# A nanobody against copper resistance protein C

Copper resistance protein C is a periplasmic copper-binding protein from Pseudomonadota. The site studied here was a patch of strands and neighbouring loops, rich in alanine and proline, that included the end of the chain.

Target sequence: MAILALAVSINASAHAILTDSTPKPNGSVPAGHLALMLKYNSKIDQARSRLILIAPDKSETPLAITANTGKPNELDSAADLKPGAYTIRWQALALDGHITRGDLPFTVTAAP

Starting nanobody: EVQLVESGGGLVQAGGSLRLSCVASGITIGSRVMAWYRQPPGNERDWVATIKGSSTRYADSVKGRFTVSRDNAKNTLYLQMNSLEPEDTATYYCWDQKYNIWGQGTLVTVSS

Co-folded model of the target and the binder:
């Protein structure tokens, strides 16, 4: 989106932009206990940001965010996941009060 | 090149103990998210235990019997397996979440 591209100007004073994640978008991970990480281009309010896990059956579960003051641009969580198609619906609150939302789709597979 | 090499498998009687080792090269295991999986003969590879920093998580079937740990000086991940049962018979694999890299496995056979 052209507007979104302008909002991502290097000033880092506006919207948080997802720059890295585990799992990767549309990536695949083995079933089990998985660490989840979303990294942004700017510092975020970890306590007031939200992660919702959407399971293959479309059920929604809030994910607990682990506070990490050493990495203020990350949301860290974990989940026990069985195989299927999942989405993390994220809402990041930038420290200047702007809210950004997005989806992180991924697949959980049986381990090879 | 990043490699994970498991060792310590063998034949053990039910009720016995084994310690598996996973030596990493090409990476420093540090506080990384790493895990043990196992593949019983003719079955899928199942999650056993995860370590992230000092935090650990276990599959229900091994809770209280298995302990995952690491020795950063030796760049080695361990799985201490106690009170072994015939159902623990499997090839055990070490996994690094960041690179999605597996070892070649070490076979554990638990006889009754």
């Amino acid at each position: 989106m052209a507007i979104l591209a302008l909002a991502v100007s290097i000033n880092a004073s506006a919207h948080a932009i997802l720059t890295d994640s585990t799992p990767k978008p549309n990536g695949s991970v083995p079933a089990g206990h998985l660490a989840l990480m979303l990294k942004y281009n700017s510092k975020i309010d970890q306590a007031r940001s939200r992660l919702i896990l959407i399971a293959p059956d479309k059920s929604e579960t809030p994910l607990a965010i682990t506070a990490n003051t050493g990495k203020p641009n990350e949301l860290d969580s974990a989940a026990d996941l069985k195989p299927g198609a999942y989405t993390i619906r994220w809402q990041a609150l930038a420290l200047d009060g702007h809210i950004t939302r997005g989806d992180l789709p991924f697949t959980v597979t049986a381990a090879p | 090149e990043v490699q994970l090499v498991e060792s310590g498998g063998g034949l053990v009687q039910a009720g016995g103990s084994l310690r598996l080792s996973c030596v990493a090269s090409g990476i420093t295991i540090g506080s990384r998210v790493m895990a043990w999986y196992r593949q019983p003969p003719g079955n899928e590879r199942d999650w056993v235990a995860t370590i992230k920093g000092s935090s650990t998580r276990y599959a229900d079937s091994v809770k209280g019997r298995f302990t995952v740990s690491r020795d950063n000086a030796k760049n080695t991940l361990y799985l201490q397996m106690n009170s072994l049962e015939p159902e623990d018979t499997a090839t055990y694999y070490c996994w690094d979440q960041k690179y999605n890299i597996w070892g070649q496995g070490t076979l554990v056979t638990v006889s009754s």

Nothing was measured experimentally; the structures and binding effects were all computed. Residues are numbered sequentially along each chain rather than by an antibody scheme.

In the starting model, the nanobody's framework supplied much of the interface. Tyr37, Arg45 and Trp102 together covered target Pro30, Ala111 and Pro112, with Tyr37 also hydrogen-bonding to the backbone of target Ala31. Framework Trp47 lay against target Gly32 and His33.

In CDR2, Thr50 and Arg57 both touched target His33, Thr50 hydrogen-bonding to its backbone and Arg57 forming a salt bridge with target Asp80. In CDR3, Trp95 rested on target Pro30 and Leu34, while Gln97 met target Thr22 and Ala35 and hydrogen-bonded to the alanine's backbone. CDR1 reached the same alanine through Val33.

Each step mutated the parent sequence, meaning the best nanobody up to that point.

## CDR contacts along target Pro30 to Ala35

Step 1 combined Val33 to Phe, Trp95 to Leu and Gln97 to Met, and predicted binding was greatly reduced. No reliable complex emerged, so the new contacts could not be read. Methionine cannot reproduce glutamine's amide hydrogen bond, although any of the three mutations could have contributed.

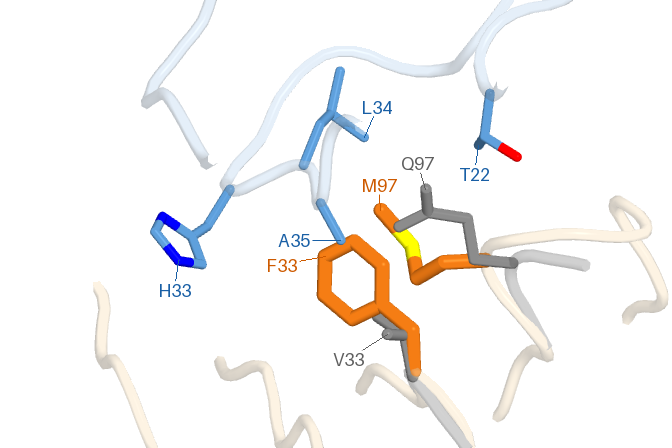
Gln97 to Met and Val33 to Phe, overlaid on the parent pose, with old side chains gray, new ones orange and target Thr22, His33, Leu34 and Ala35 blue. Dashes in these pictures mark polar contacts in a single prediction; a bond that most other predictions lack is treated as absent in the text.

Step 2 made Trp95 to Leu alone, with a negative predicted effect. Leucine kept target Pro30 but lost Leu34, suggesting that the broad indole was needed to span both. Elsewhere, the nanobody gained salt bridges from Lys52 to target Asp76 and from Lys98 to target Asp20, and its Tyr99 met target Lys24. Those gains apparently did not compensate, as Thr50 also stopped packing against target His33, Arg57 lost target Asp80 and Gln97 lost target Thr22.

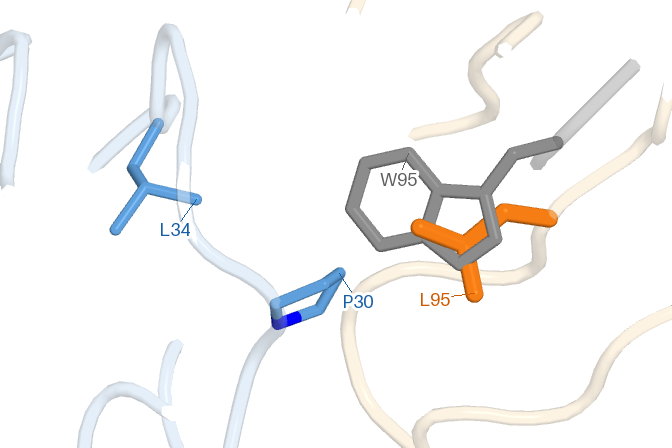
Trp95 to Leu beside target Pro30 and Leu34.

In step 3, Val33 to Tyr, Arg57 to Leu and Gln97 to Phe sharply reduced predicted binding. The nanobody could not be placed with confidence. It had given up the charge that paired with target Asp80 and gained two aromatic rings where smaller side chains had met target Ala35.

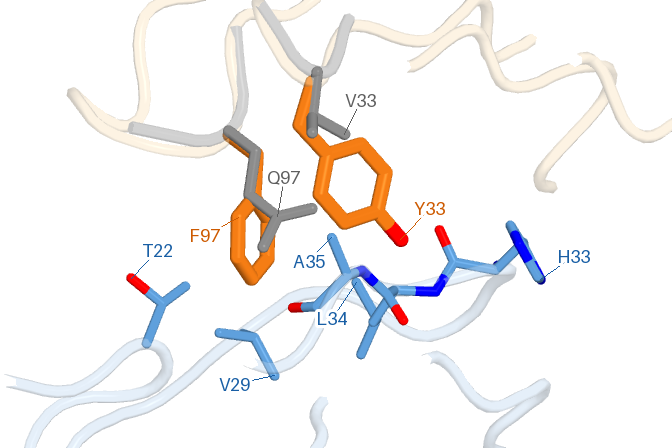
Gln97 to Phe and Val33 to Tyr, overlaid near target Thr22, Val29 and Ala35.

Step 4 brought Val33 to Thr, Thr50 to Lys and Gln97 to Glu, and the predicted effect was strongly negative. There was no dependable pose to inspect. Both Thr50 and Gln97 had bonded to target backbone, where charged replacements may have been costly to bury.

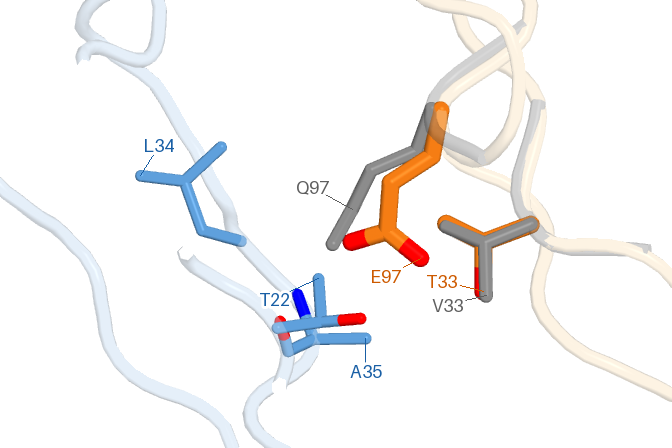
Gln97 to Glu and Val33 to Thr, overlaid near target Thr22, Leu34 and Ala35.

With Val33 to Phe, Trp95 to Phe and Gln97 to Val in step 5, predicted binding was again much reduced. The binding geometry was uncertain. Phenylalanine offered less surface than tryptophan for target Pro30 and Leu34, and valine had no polar side chain for the backbone of target Ala35.

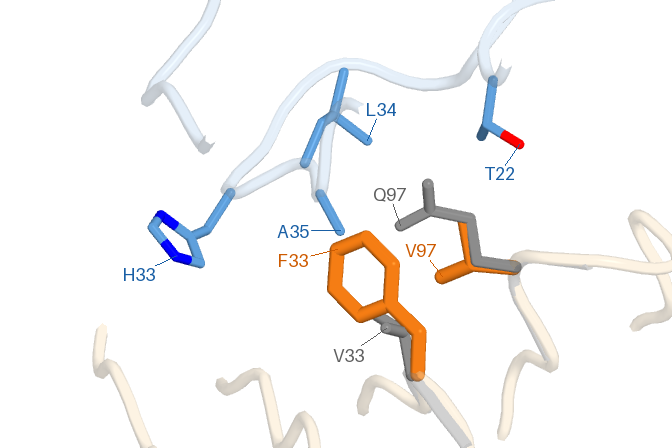
Gln97 to Val and Val33 to Phe, overlaid near target Thr22, His33 and Ala35.

## CDR1 and the edge of CDR2

Step 6, Ser31 to Asp, left predicted binding essentially unchanged. Neither side chain made a persistent contact with the target, so the added charge presumably had little to act on. The starting nanobody remained the parent sequence.

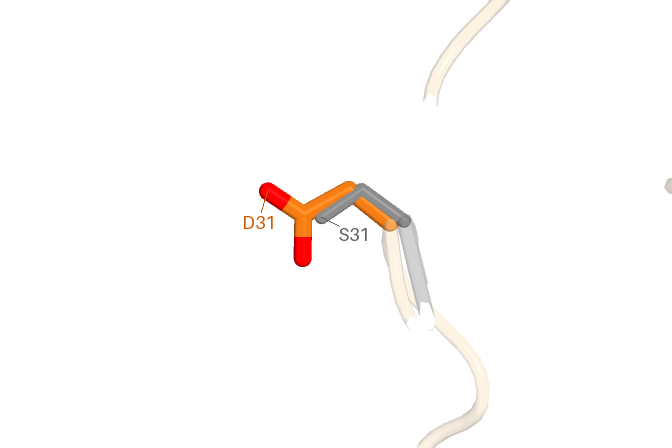
Ser31 to Asp, with no target residue near enough to show.

Step 7 joined Thr28 to Ile, Arg32 to His and Lys52 to Ile, and predicted binding was greatly improved. Lys52 had only grazed target Ala35, Asp76 and Ser77, whereas isoleucine settled against that alanine. A branched hydrocarbon plausibly suited its methyl group better than a flexible, charged lysine. Nanobody positions 28 and 32 made no lasting target contact before or after, but could have acted through the loop's shape, so the credit could not be assigned. All three mutations entered the parent sequence.

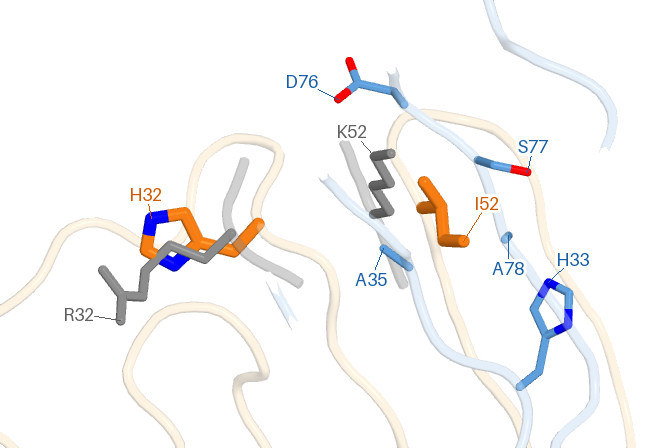
Lys52 to Ile and Arg32 to His, with target His33, Ala35, Asp76, Ser77 and Ala78.

## The surface around target His33 and Ala35

Ile52 to Asn, Trp95 to Ser and Gln97 to Glu, in step 8, had a large negative predicted effect. No convincing complex was found. Serine and asparagine removed much of the nonpolar surface that had covered target Pro30, Leu34 and Ala35, a likely part of the cost.

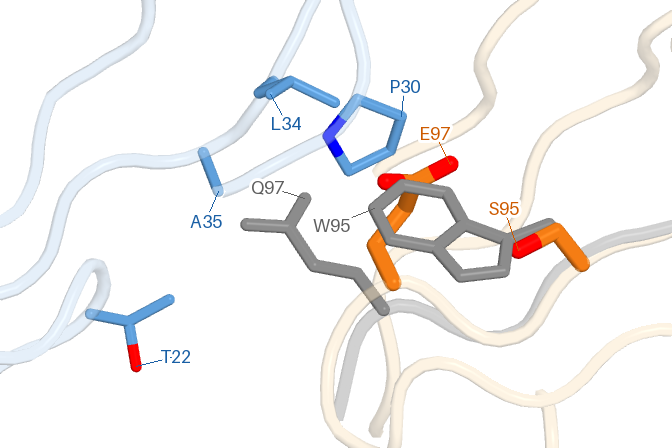
Gln97 to Glu and Trp95 to Ser, overlaid near target Thr22, Pro30, Leu34 and Ala35.

Step 9 introduced Val33 to Phe, Ile52 to Tyr and Arg57 to His, leaving predicted binding greatly reduced. The phenylalanine spread across target His33, Leu34 and Ala35, but the tyrosine found no stable contact. The new histidine touched and hydrogen-bonded to target His33, without the salt bridge to target Asp80. Wider contact at one position evidently did not rescue the combination.

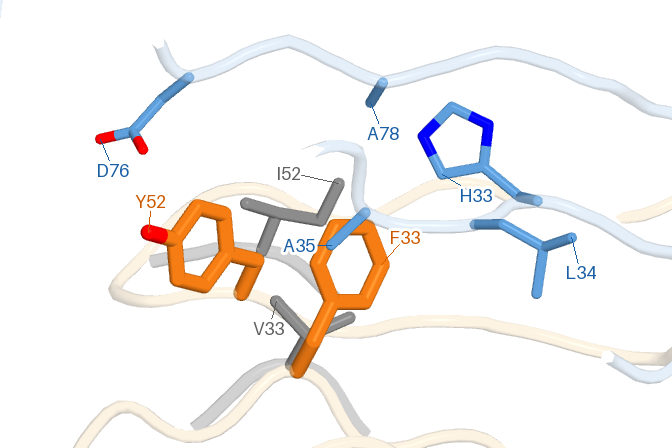
Val33 to Phe and Ile52 to Tyr, with target His33, Leu34, Ala35 and Asp76.

In step 10, Thr50 to Arg, Ile52 to Leu and Arg57 to Ile strongly reduced predicted binding. The model gave no trustworthy arrangement. A long arginine may not have fitted where threonine approached the backbone of target His33, and isoleucine could not pair with target Asp80.

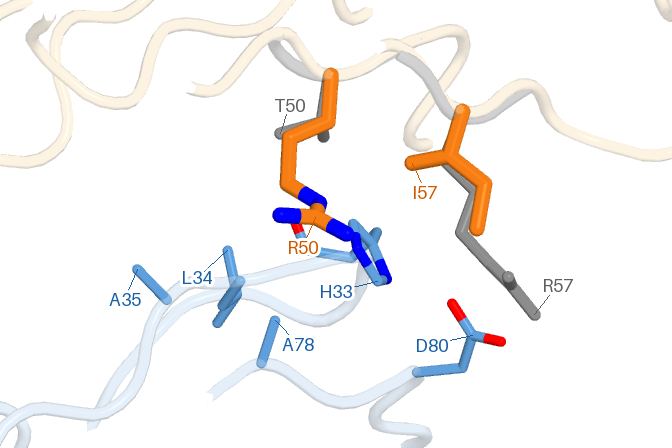
Thr50 to Arg and Arg57 to Ile, overlaid near target His33 and Asp80.

Step 11 combined Thr50 to Arg with Ile52 to Thr and Gln97 to Asn; the predicted effect was heavily negative. The pose was unresolved. Asparagine kept the amide but was one carbon shorter, perhaps too short to reach the backbone of target Ala35.

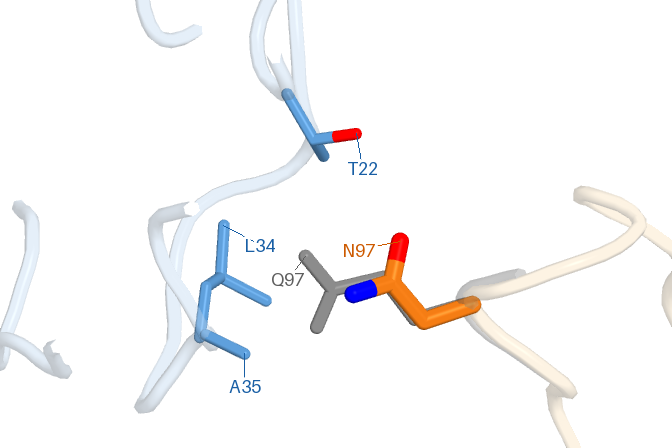
Gln97 to Asn, overlaid near target Thr22, Leu34 and Ala35.

## CDR1 against target Ala35

Step 12 changed only Val33 to Thr, and predicted binding was improved. Both residues rested on target Ala35, so the contacts did not explain the gain. Threonine keeps valine's branched shape while exchanging a methyl for a hydroxyl, which might suit a partly exposed position. The mutation was carried forward, although it had also been part of the unfavourable combination in step 4.

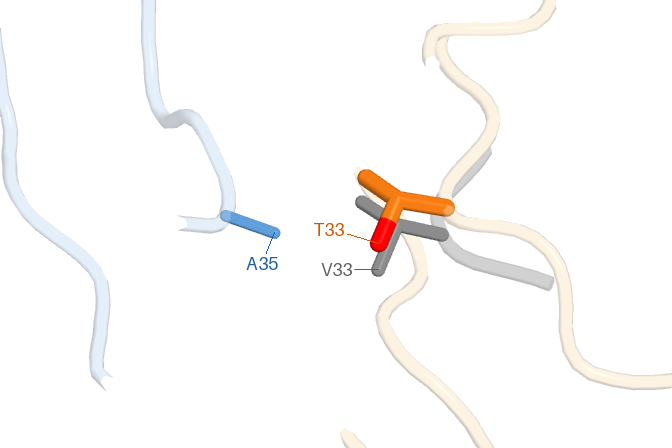
Val33 to Thr beside target Ala35.

Thr33 to Asp, in step 13, reduced predicted binding. Contact with target Ala35 again persisted. A reasonable inference was that this spot accepted a neutral hydroxyl more readily than a full charge beside a methyl group. The parent sequence kept threonine.

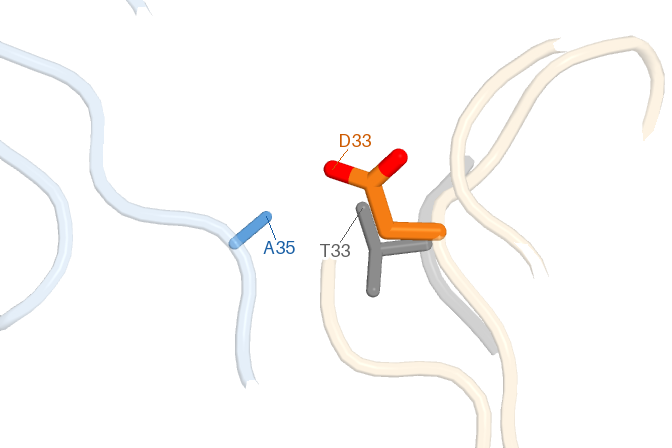
Thr33 to Asp beside target Ala35.

## CDR2 and CDR3 across the strands

Step 14 took Thr33 to Asp together with Thr50 to Ser and Arg57 to Ser, and predicted binding was severely reduced. No well-defined complex resulted. Beyond the aspartate, already unfavourable alone, the serines offered less surface to target His33 and no charge for target Asp80.

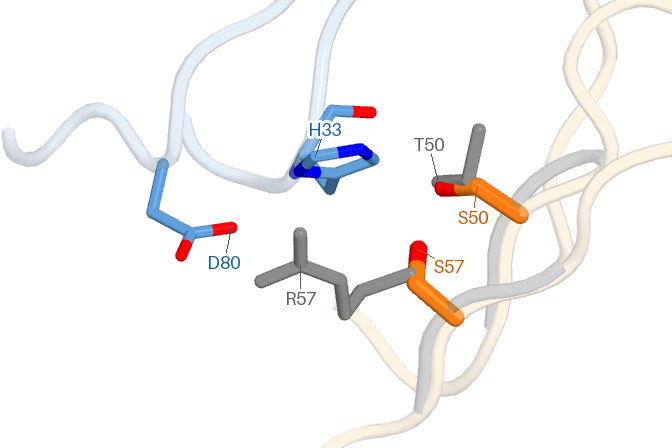
Arg57 to Ser and Thr50 to Ser, overlaid near target His33 and Asp80.

For Arg57 to Asn, Trp95 to Ile and Gln97 to Ile, in step 15, the predicted effect was strongly negative. New contacts could not be assigned reliably. The salt-bridging charge, the indole and the backbone-binding amide had all gone at once, so their costs were inseparable.

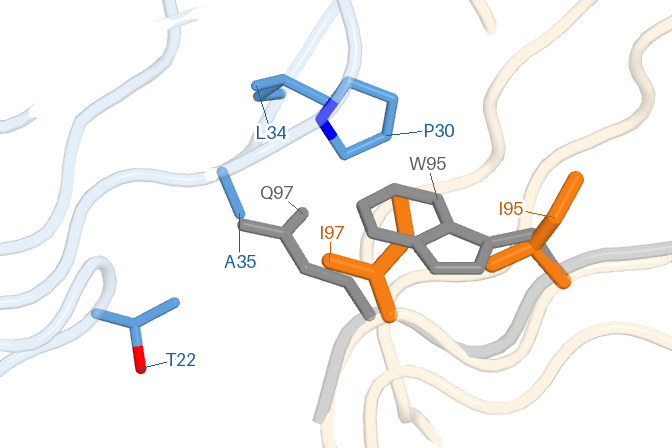
Gln97 to Ile and Trp95 to Ile, overlaid near target Thr22, Pro30, Leu34 and Ala35.

Step 16 made the single mutation Ile52 to Pro, which greatly reduced predicted binding. Isoleucine's contact with target Ala35 disappeared, and proline formed no steady replacement. Because proline also restricts the backbone and lacks an amide hydrogen, distortion of CDR2 may have added to the lost packing.

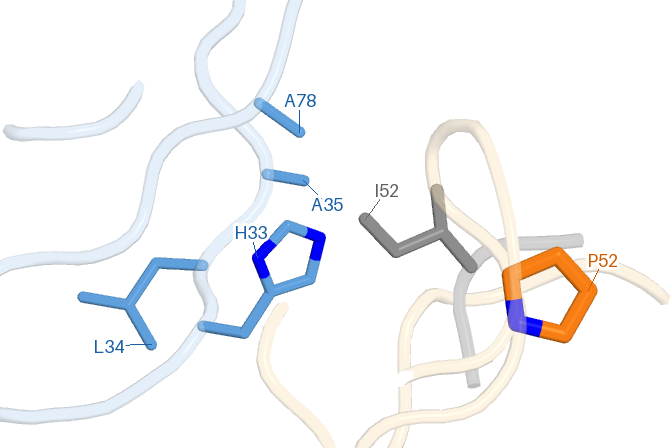
Ile52 to Pro, with target His33, Leu34, Ala35 and Ala78.

After Thr50 to Arg, Ile52 to Met and Arg57 to Asn in step 17, predicted binding was much reduced. The nanobody had no convincing placement, as with every variant carrying a long, positive residue at position 50. That pattern suggested crowding near target His33, though the position was never mutated alone.

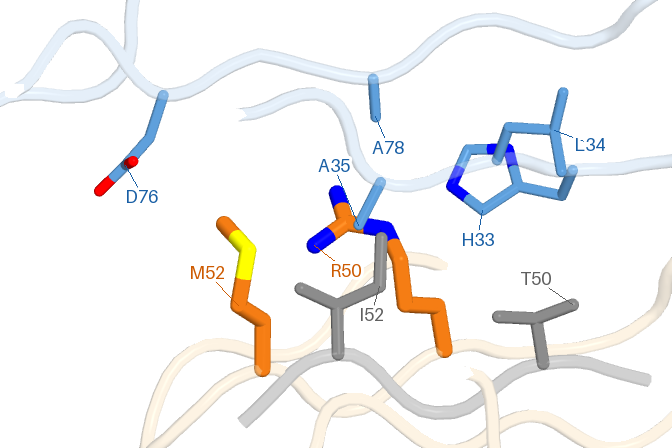
Ile52 to Met and Thr50 to Arg, overlaid near target His33, Ala35 and Ala78.

Step 18 comprised Ile52 to Val, Arg57 to Gly and Gln97 to Asn, with a large negative predicted effect. The interface could not be modelled confidently. All three mutations shortened or removed side chains, which may have left target His33, Ala35 and Asp80 without close partners.

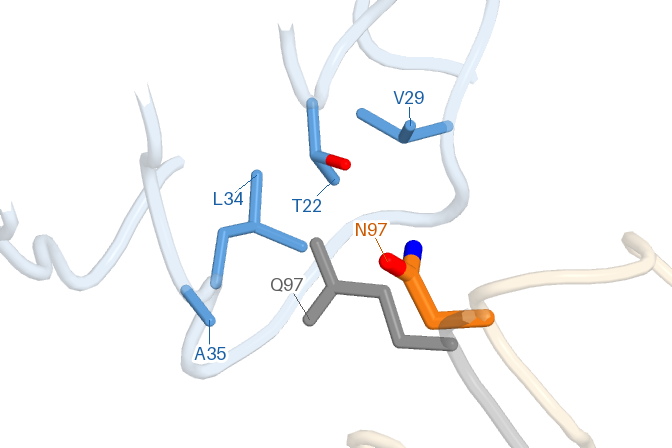
Gln97 to Asn, overlaid near target Thr22, Val29, Leu34 and Ala35.

In step 19, Gln97 to Tyr alone sharply reduced predicted binding. Yet tyrosine still touched target Thr22 and Ala35, kept a hydrogen bond to the alanine's backbone and additionally reached target Val29. The contacts did not account for the loss; strain from accommodating the rigid ring was one possibility.

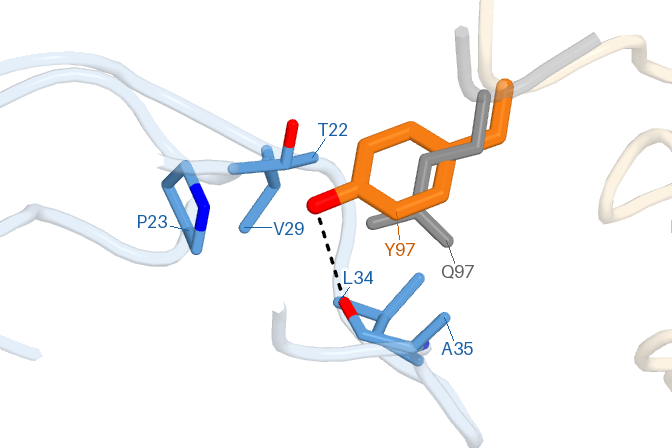
Gln97 to Tyr, with target Thr22, Pro23, Val29, Leu34 and Ala35.

## The whole interface

The best design was the parent sequence from step 12, carrying Thr28 to Ile, Arg32 to His, Val33 to Thr and Lys52 to Ile. Its interface was modelled with confidence, and predicted binding was greatly improved over the start.

Final nanobody: EVQLVESGGGLVQAGGSLRLSCVASGIIIGSHTMAWYRQPPGNERDWVATIIGSSTRYADSVKGRFTVSRDNAKNTLYLQMNSLEPEDTATYYCWDQKYNIWGQGTLVTVSS

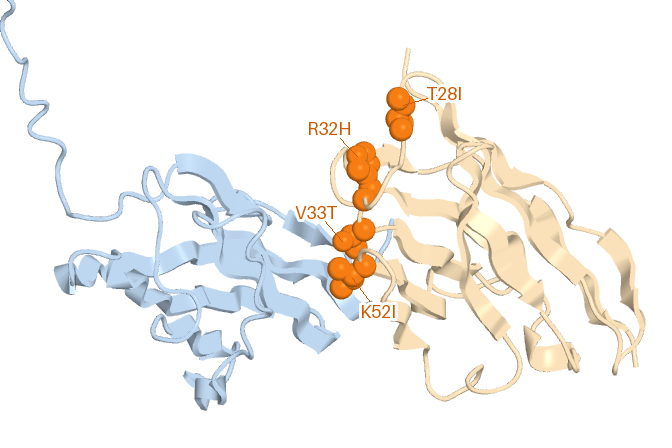
The final complex, with the target pale blue, the nanobody pale orange and the side chains that differ from the start as orange spheres.

The predictions favoured a binder that covered the target's small nonpolar residues while hydrogen-bonding to its backbone. That meant a broad Trp95 over target Pro30 and Leu34, a slender, neutral Gln97 at the backbone of target Ala35, and a small, uncharged Thr33 and hydrophobic Ile52 against that same alanine. Compact Thr50 at target His33 and positive Arg57 at target Asp80 also appeared preferred, though that evidence came from combined mutations. Framework Tyr37, Arg45, Trp47 and Trp102 carried the rest of the interface and were never varied.

The clearest things to avoid in the nanobody were leucine at 95, tyrosine at 97, proline at 52 and a negative charge at 33. Replacing several established contact residues together always had a strongly negative predicted effect, and additional contacts alone were no assurance of better predicted binding.